# Side-chain changes in a minibinder against a DUF309 protein

The target was a DUF309 domain-containing protein from the Terrabacteria group.

Target sequence: MKKAAPRRTARCDDAPPAELLHGIEEFNRQEFFEQHETLEGIWMHEPDAVRYLYQGILQIGVGFYHWRRGNWRGAVAKLGHGLGKLEAYRPICMTIDIERLITETTALLEELQYRGPTDLPAFPPPGLPRVHRITKST

Starting minibinder: MSNEELKEFLRSLYFDIDDEVKSEEEVEEVKSFIKELKEEVKEELKRLKKEGSESDSKRIEVLRFANAYLDFSNEDLDDLSEFLRSQ

The two are predicted to dock like this:
Amino acid sequence: MKKAAPRRTARCDDAPPAELLHGIEEFNRQEFFEQHETLEGIWMHEPDAVRYLYQGILQIGVGFYHWRRGNWRGAVAKLGHGLGKLEAYRPICMTIDIERLITETTALLEELQYRGPTDLPAFPPPGLPRVHRITKST
Amino acid sequence: MSNEELKEFLRSLYFDIDDEVKSEEEVEEVKSFIKELKEEVKEELKRLKKEGSESDSKRIEVLRFANAYLDFSNEDLDDLSEFLRSQ
């Protein structure tokens, strides 16, 4: 039996839960350990495949946590894991600009891989992503 | 182990595998430990579903969290093993 996998569902058309917005605020303040705890809470109770949206964002934050700590291997692994999960939710899911997060994070992951484990750039790197929302109010 | 102690342990394991596990032998040791812990979680979940009360719902939630978190740690260990073989 194959493991459950990320896939887009009708839940992507829903408004984001309040705890998702809270975790995003923590991510955007570079509080990566705190965002991990917040997103765990909603991920653990979500039976729909949209739970991998939460896990994908969570893993990108953990990747930046490792980068800040000087752990190249952890950063590359977690950024890659998170990006792999978010692919199913592009371009937008729950009003979140997934396309932009993927694009900006991929650029940084490619930079890490190009520079290699002995040349880890200082944190925060130029172009550190924020999680953005696309508003429909116009 | 209390709910809080279990959560803290699982988070520490998940975050720190890439820092603390440096050889294929250590990968296998941690995978064996995770296998044992998953079995304990599974057995406690079975017991609580049969014999538990409504006051156990928080513990059941934490045990489901633990099972999912251990799967993530196994995924990290698989990636780490591949990395170590490529050195």
């Amino acid at each position: 039996m194959k493991k459950a996998a990320p896939r887009r569902t009708a839940r992507c058309d829903d408004a984001p839960p309040a705890e998702l917005l809270h975790g995003i605020e923590e991510f955007n303040r570079q509080e990566f350990f705190e965002q991990h705890e917040t997103l765990e809470g909603i991920w653990m109770h979500e039976p729909d495949a949209v739970r991998y949206l939460y896990q994908g964002i969570l893993q990108i934050g953990v990747g930046f946590y490792h980068w800040r700590r000087g752990n190249w291997r952890g950063a590359v692994a977690k950024l890659g894991h998170g990006l792999g999960k978010l692919e199913a939710y592009r371009p937008i899911c729950m009003t979140i600009d997934i396309e932009r997060l993927i694009t900006e994070t991929t650029a940084l992951l490619e930079e890490l891989q190009y520079r290699g484990p002995t040349d880890l750039p200082a944190f925060p790197p130029p172009g550190l992503p924020r999680v953005h929302r696309i508003t429909k109010s116009t | 182990m209390s709910n809080e102690e279990l959560k803290e342990f699982l988070r520490s394991l998940y975050f720190d595998i890439d820092d603390e596990v440096k050889s294929e032998e250590e990968v296998e040791e941690v995978k064996s430990f995770i296998k044992e812990l998953k079995e304990e979680v599974k057995e406690e979940l079975k017991r609580l579903k049969k014999e538990g009360s409504e006051s156990d719902s928080k513990r059941i939630e934490v045990l489901r969290f633990a099972n999912a978190y251990l799967d993530f740690s196994n995924e990290d260990l698989d990636d780490l093993s591949e990395f170590l073989r490529s050195q």

All structures and effects were computed, and none was measured by experiment.

Variant 1. The predicted outcome for K7R+F72S, compared with the starting design, was a gain in binding. In binder helix 1, Lys7 had no lasting partner, whereas arginine lay against target Met44. In helix 3, Phe72 had rested on target Trp43 and Gln55, while the small serine only grazed Gln55 and Gln59. Either the new contact or the removal of a bulky ring could have helped. This variant became the current lead.

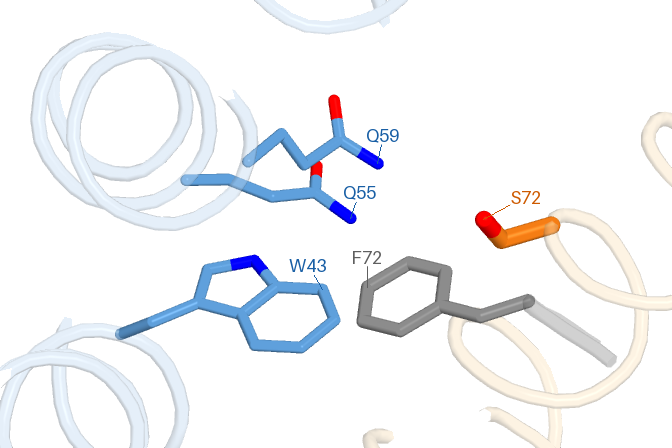
The F72S change beside target Trp43, Gln55 and Gln59, with the old side chain gray, the new one orange and target residues blue. The close-ups each come from a single predicted structure, whose polar contacts are dashed; a bond that most other predictions lack is treated as absent in the text.

Variant 2. With R11M+V21D+A68K, predicted binding was greatly diminished, and no reliable complex emerged. Binder Arg11 had formed salt bridges with target Glu37 and Glu40, loop residue Val21 had a backbone hydrogen bond to target Arg73, and Ala68 in helix 3 had brushed target Trp43 and Arg51. Methionine cannot form salt bridges, and lysine may have been repelled by Arg51, but the effects could not be separated.

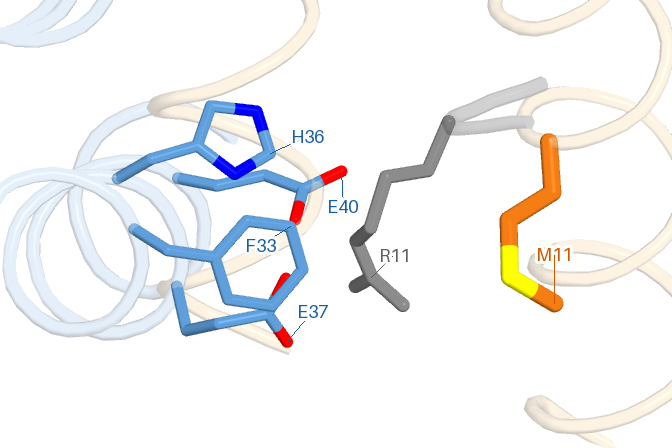
R11M laid onto the earlier design's pose, with target Phe33, His36, Glu37 and Glu40.

Variant 3. Y14D appeared to impair modelled binding severely. Tyr14, in binder helix 1, had leaned on target Lys78, and with aspartate there the binder could not be placed with confidence. A negative charge might seem to suit a neighboring lysine, but the short side chain probably could not replace the ring's packing surface.

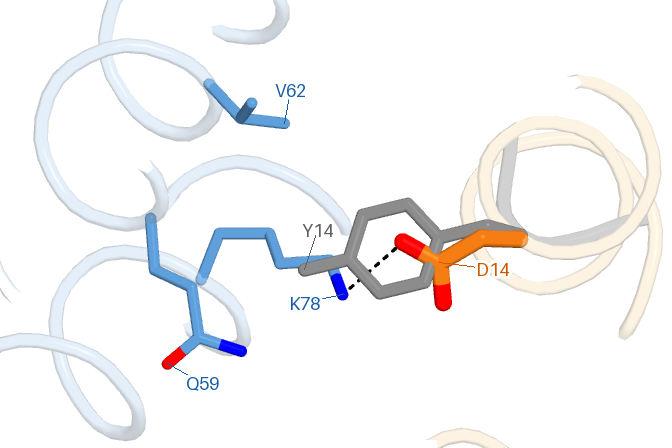
Y14D with target Gln59, Val62 and Lys78.

Variant 4. For R11S+D19E+E61Q, the computed result against the current lead was a gain. In helix 1, Ser11 exchanged the arginine's salt bridges for a hydrogen bond to target Glu37. Glu19 lost the aspartate's hydrogen bond to target Asn71 but kept the salt bridge with Arg69 and, being longer, reached His66. In helix 3, Gln61 met target His45 more lightly than glutamate had. No single change could be credited, and all three were carried forward.

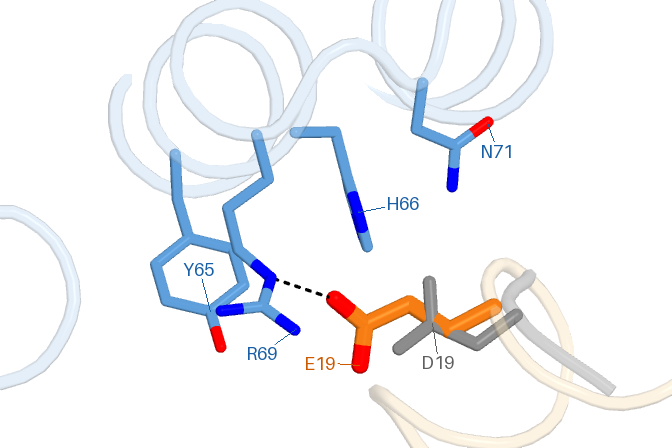
D19E among target Tyr65, His66, Arg69 and Asn71.

Variant 5. E19V+A68G+Y69R left predicted binding much diminished. Binder Val19 gave up the contacts with target His66 and Arg69 and only skimmed Asn71. In helix 3, Gly68 came just within reach of target Trp43. Arg69 hydrogen-bonded to target His36 and paired with Glu40, but lacked the tyrosine's packing against Glu40 and Trp43. The lost contacts and glycine's tendency to loosen a helix may all have contributed.

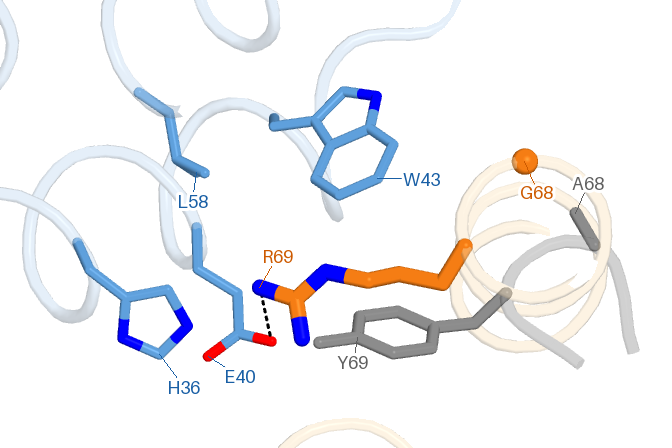
Y69R and A68G with target His36, Glu40, Trp43 and Leu58.

Variant 6. R7H+I17L appeared to impair binding in the model. Binder His7 traded the arginine's contact with target Met44 for packing and a hydrogen bond at Glu40, while Leu17, like isoleucine, scarcely reached target Arg73. The binder also shifted, with its Tyr14 leaving target His36 for Gln55 and Gln59 and its Asp18 losing target His66 and Asn71. The cost may therefore have been spread along helix 1.

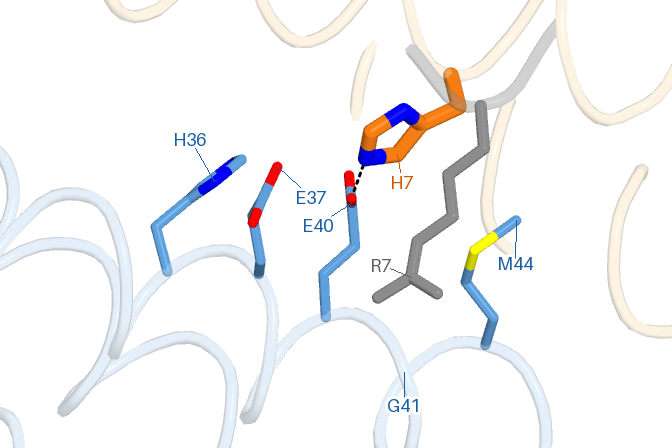
R7H near target Glu37, Glu40 and Met44.

Variant 7. Set against the current lead, S72M gave a predicted gain. Binder Ser72 had no persistent contact by this stage, whereas methionine extended from helix 3 to target Trp43. Nearby, binder Ser11 gained a hydrogen bond to target His36 as Tyr14 lost its contact there. The benefit belonged to this single change, probably because a flexible, nonpolar side chain could settle against the indole ring. Met72 was retained.

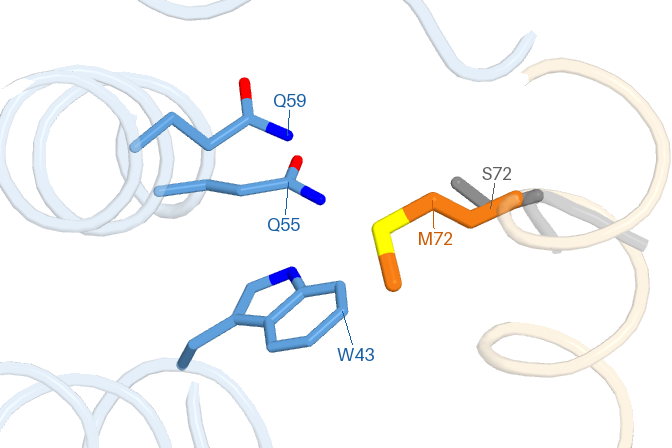
S72M beside target Trp43, Gln55 and Gln59.

Variant 8. With Y14F+F15V, computed binding fell sharply, leaving no dependable pose. Binder Tyr14 had hydrogen-bonded to target Gln59 and lain against Val62 and Lys78. Its neighbor Phe15 had occupied a largely hydrophobic patch of target Phe33, His36, Val62 and Tyr65. One change removed a hydrogen-bonding hydroxyl, and the other replaced a broad ring with a small branched group. Either or both could have caused the loss.

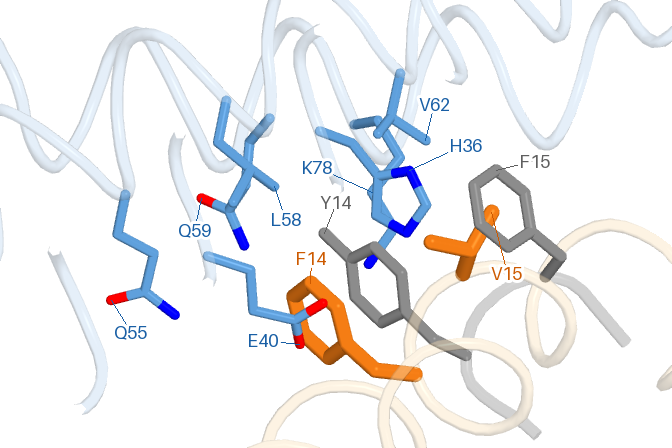
F15V and Y14F with target His36, Gln59, Val62 and Lys78.

Variant 9. R7Y+D79F was predicted to impair binding greatly. Binder Arg7 had rested on target Met44, and Asp79 in helix 3 had hydrogen-bonded to target His81. Both charged residues became bulky aromatics, and a phenylalanine side chain cannot supply that hydrogen bond. The complex was too uncertain to show where either ring went.

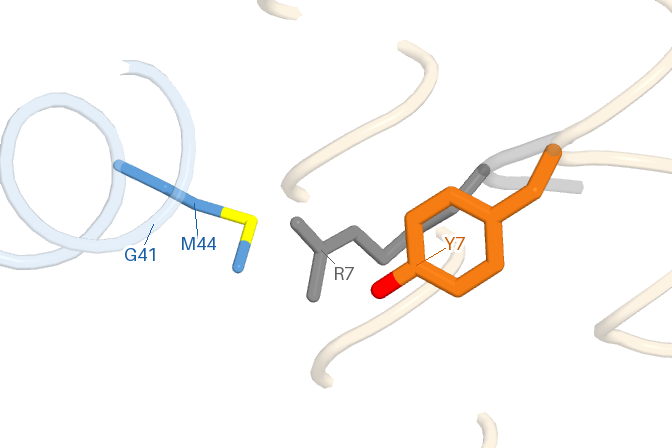
R7Y near target Gly41 and Met44.

Variant 10. The modelled outcome for E19P+L80V, relative to the current lead, was a large loss, with no trustworthy placement of the binder. Its Glu19 had engaged target His66 and Arg69, and Leu80, late in helix 3, had lain against target Arg73. Proline removes the charge and lacks the backbone amide hydrogen used within a helix, which made it a plausible cause, although it was not tested alone.

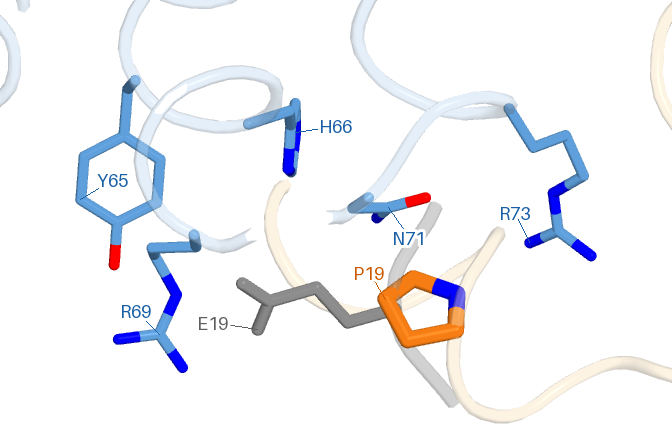
E19P laid onto the earlier design's pose, with target His66, Arg69, Asn71 and Arg73.

Variant 11. With D18V+A68D, predicted binding was enhanced. In helix 1, Val18 replaced the aspartate's salt bridge to target Lys78 with packing against the same residue. It kept the contacts with target His66, Asn71 and Gly74, although backbone hydrogen bonds to Arg73 were lost. In helix 3, where Ala68 had no stable partner, Asp68 met target Trp43 and formed a salt bridge with Arg51. Nonpolar packing, the new charge pair or both may have helped, and both changes entered the current lead.

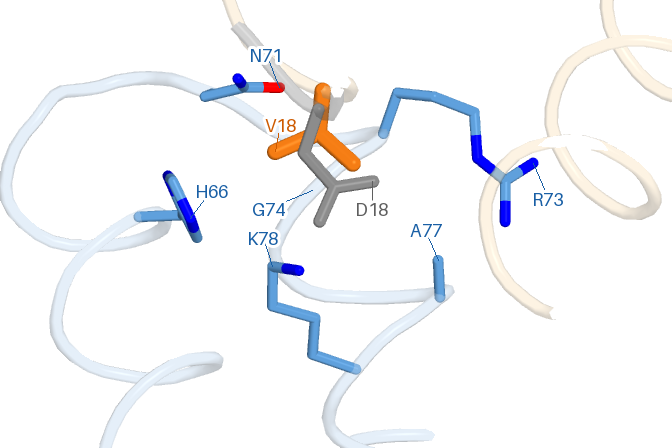
D18V among target His66, Asn71, Arg73, Gly74 and Lys78.

Variant 12. N67D+S86A appeared to have little effect on computed binding. In helix 3, Asp67 formed a salt bridge with target Lys3 where asparagine had been unengaged, and position 86 stayed out of contact. A charge pair so near the target's amino terminus may have been too mobile or exposed to matter. Neither change was kept.

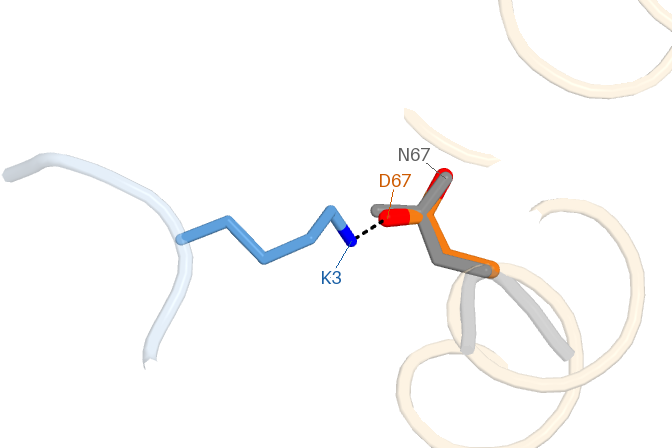
N67D with target Lys3.

Variant 13. For Y14E, the predicted result against the current lead was a large loss. Binder Glu14 made a salt bridge with target Lys78 and a hydrogen bond to His36, but gave up the tyrosine's contacts with Gln59 and Val62 and brought negative charge close to target Glu40. Binder Val18 also lost packing on target Gly74 and Lys78. Together with Y14D, this suggested that an acid was a poor substitute for the ring, even when it paired with the lysine.

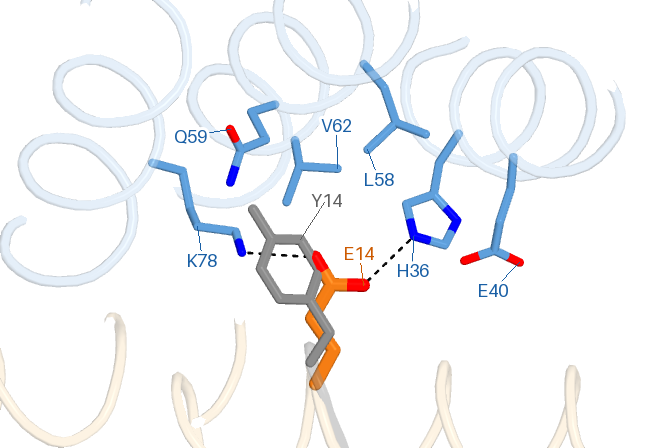
Y14E with target His36, Glu40, Gln59, Val62 and Lys78.

Variant 14. R7Y+F15Y+K58T left modelled binding greatly diminished and the pose unresolved. By now binder Arg7 contacted target Glu37 and Met44 and formed a salt bridge with Glu40, a pairing tyrosine cannot make. An added hydroxyl at binder position 15 may also have fitted poorly beside target Phe33, Val62 and Tyr65. Lys58 in helix 3 had only a glancing contact with target His45. The separate costs remained unknown.

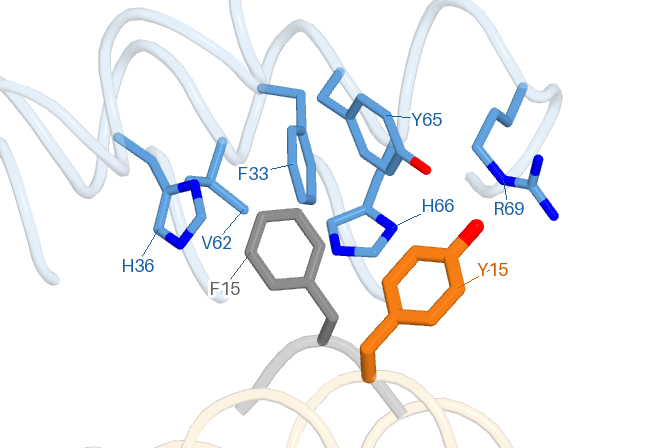
F15Y laid onto the earlier design's pose, with target Phe33, His36, Val62 and Tyr65.

Variant 15. F65M appeared to make little difference to predicted binding. In helix 3, methionine covered target Glu40, Trp43 and Met44, as phenylalanine had. Binder Arg64 gained a contact with target Pro47, while Arg7 lost those with target Glu37 and Met44. The site seemed to accept either large nonpolar side chain, and the current lead kept Phe65.

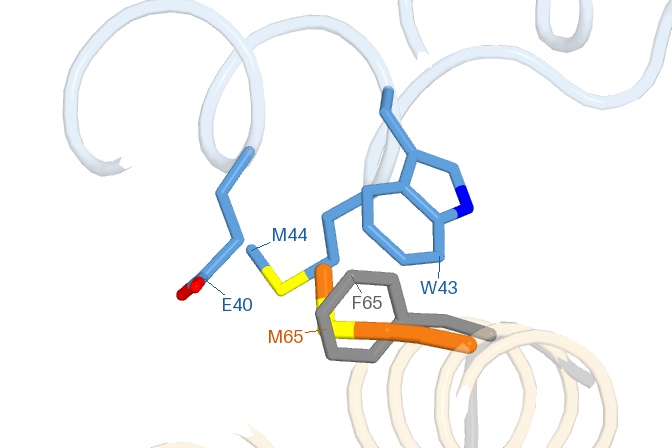
F65M against target Glu40, Trp43 and Met44.

Variant 16. The computed outcome for E20K+L84I, compared with the current lead, was a wash. Neither position 20 in helix 1 nor position 84 in helix 3 held a lasting contact with the target before or after, which probably explained why even a charge reversal was tolerated. The changes were not adopted.

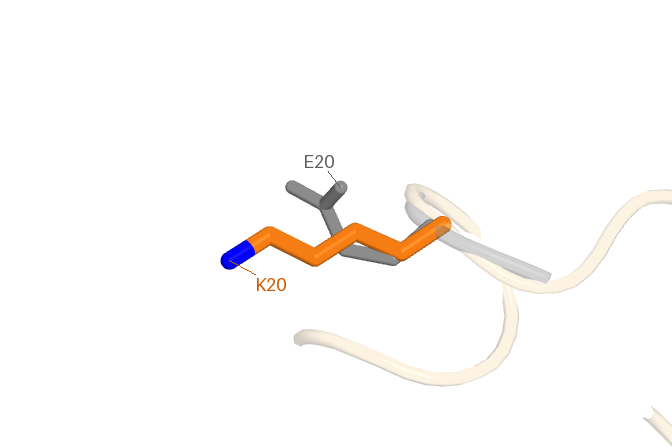
E20K, with no target residue close enough to be drawn.

Variant 17. With M72Y, predicted binding was strongly diminished. Binder Met72 had fitted against target Trp43, Gln55 and Gln59, but tyrosine retained only Trp43. Along helix 3, Gln61 lost its hydrogen bond to target His45, and Asp68 and Glu75 lost packing on target Trp43 and His81, respectively. New hydrogen bonds from binder Ser11 and Asp76 did not make up the difference. A rigid ring probably fitted less well than a flexible chain, consistent with the earlier gain when Phe72 was replaced alongside K7R.

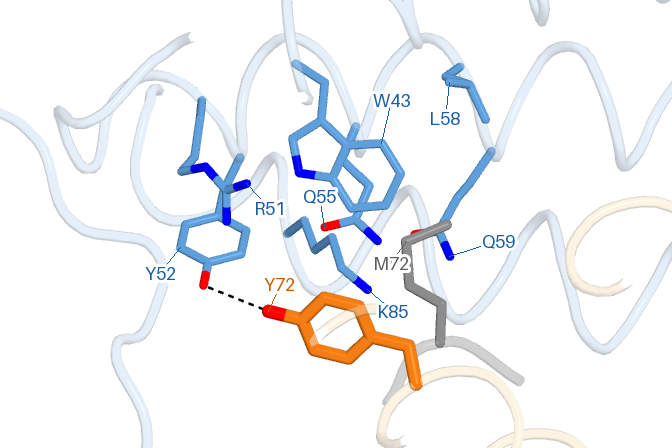
M72Y among target Trp43, Arg51, Tyr52, Gln55 and Gln59.

Variant 18. Y14E+L80V appeared to impair computed binding. Binder Glu14 again exchanged the contacts with target Gln59 and Val62 for a hydrogen bond to His36 and a salt bridge with Lys78, close to the like charge of Glu40. Binder Val80 rested on target Arg73, as leucine had. The loss was smaller than with Y14E alone, a difference the contacts did not clearly explain.

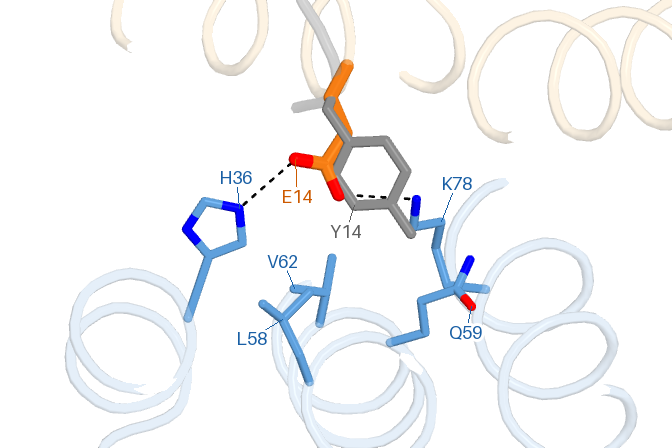
Y14E beside target His36, Leu58, Gln59, Val62 and Lys78.

The best design was variant 11, which carried K7R+R11S+D18V+D19E+E61Q+A68D+F72M relative to the start and was predicted to bind far better, with a confidently modelled interface.

Final sequence: MSNEELREFLSSLYFDIVEEVKSEEEVEEVKSFIKELKEEVKEELKRLKKEGSESDSKRIQVLRFANDYLDMSNEDLDDLSEFLRSQ

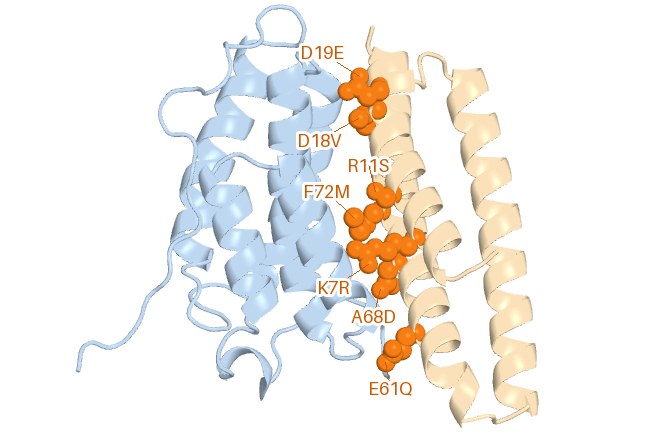
The whole final complex, with the target pale blue, the binder pale orange and side chains that differ from the start as orange spheres.

The predictions favored a binder that engaged this target through helices 1 and 3. On helix 1, they favored Tyr14 against target Gln59, Val62 and Lys78, and Phe15 in the patch around target Phe33 and Tyr65, although Phe15 was never changed alone. Around these rings, combined changes supported arginine at 7 for target Glu40 and Met44, a small polar residue at 11, valine at 18 near target Gly74, and glutamate at 19 for target His66 and Arg69.

On helix 3, the predictions favored surrounding target Trp43 with phenylalanine or methionine at 65, tyrosine at 69 and, most directly shown, flexible methionine at 72. In the best model, binder Asp68, Glu75 and Asp76 paired with target Arg51, Lys85 and Lys78, respectively, Asp79 hydrogen-bonded to target His81, and nonpolar Leu80 and Phe83 lay against target Arg73.

The clearest choices to avoid were an acid at binder position 14 and tyrosine at 72. Rings at 7, replacements for Phe15, and valine or proline at 19 were also disfavored, though only in combination with other changes. Throughout, an added salt bridge did not guarantee stronger predicted binding, especially when it came at the expense of packing.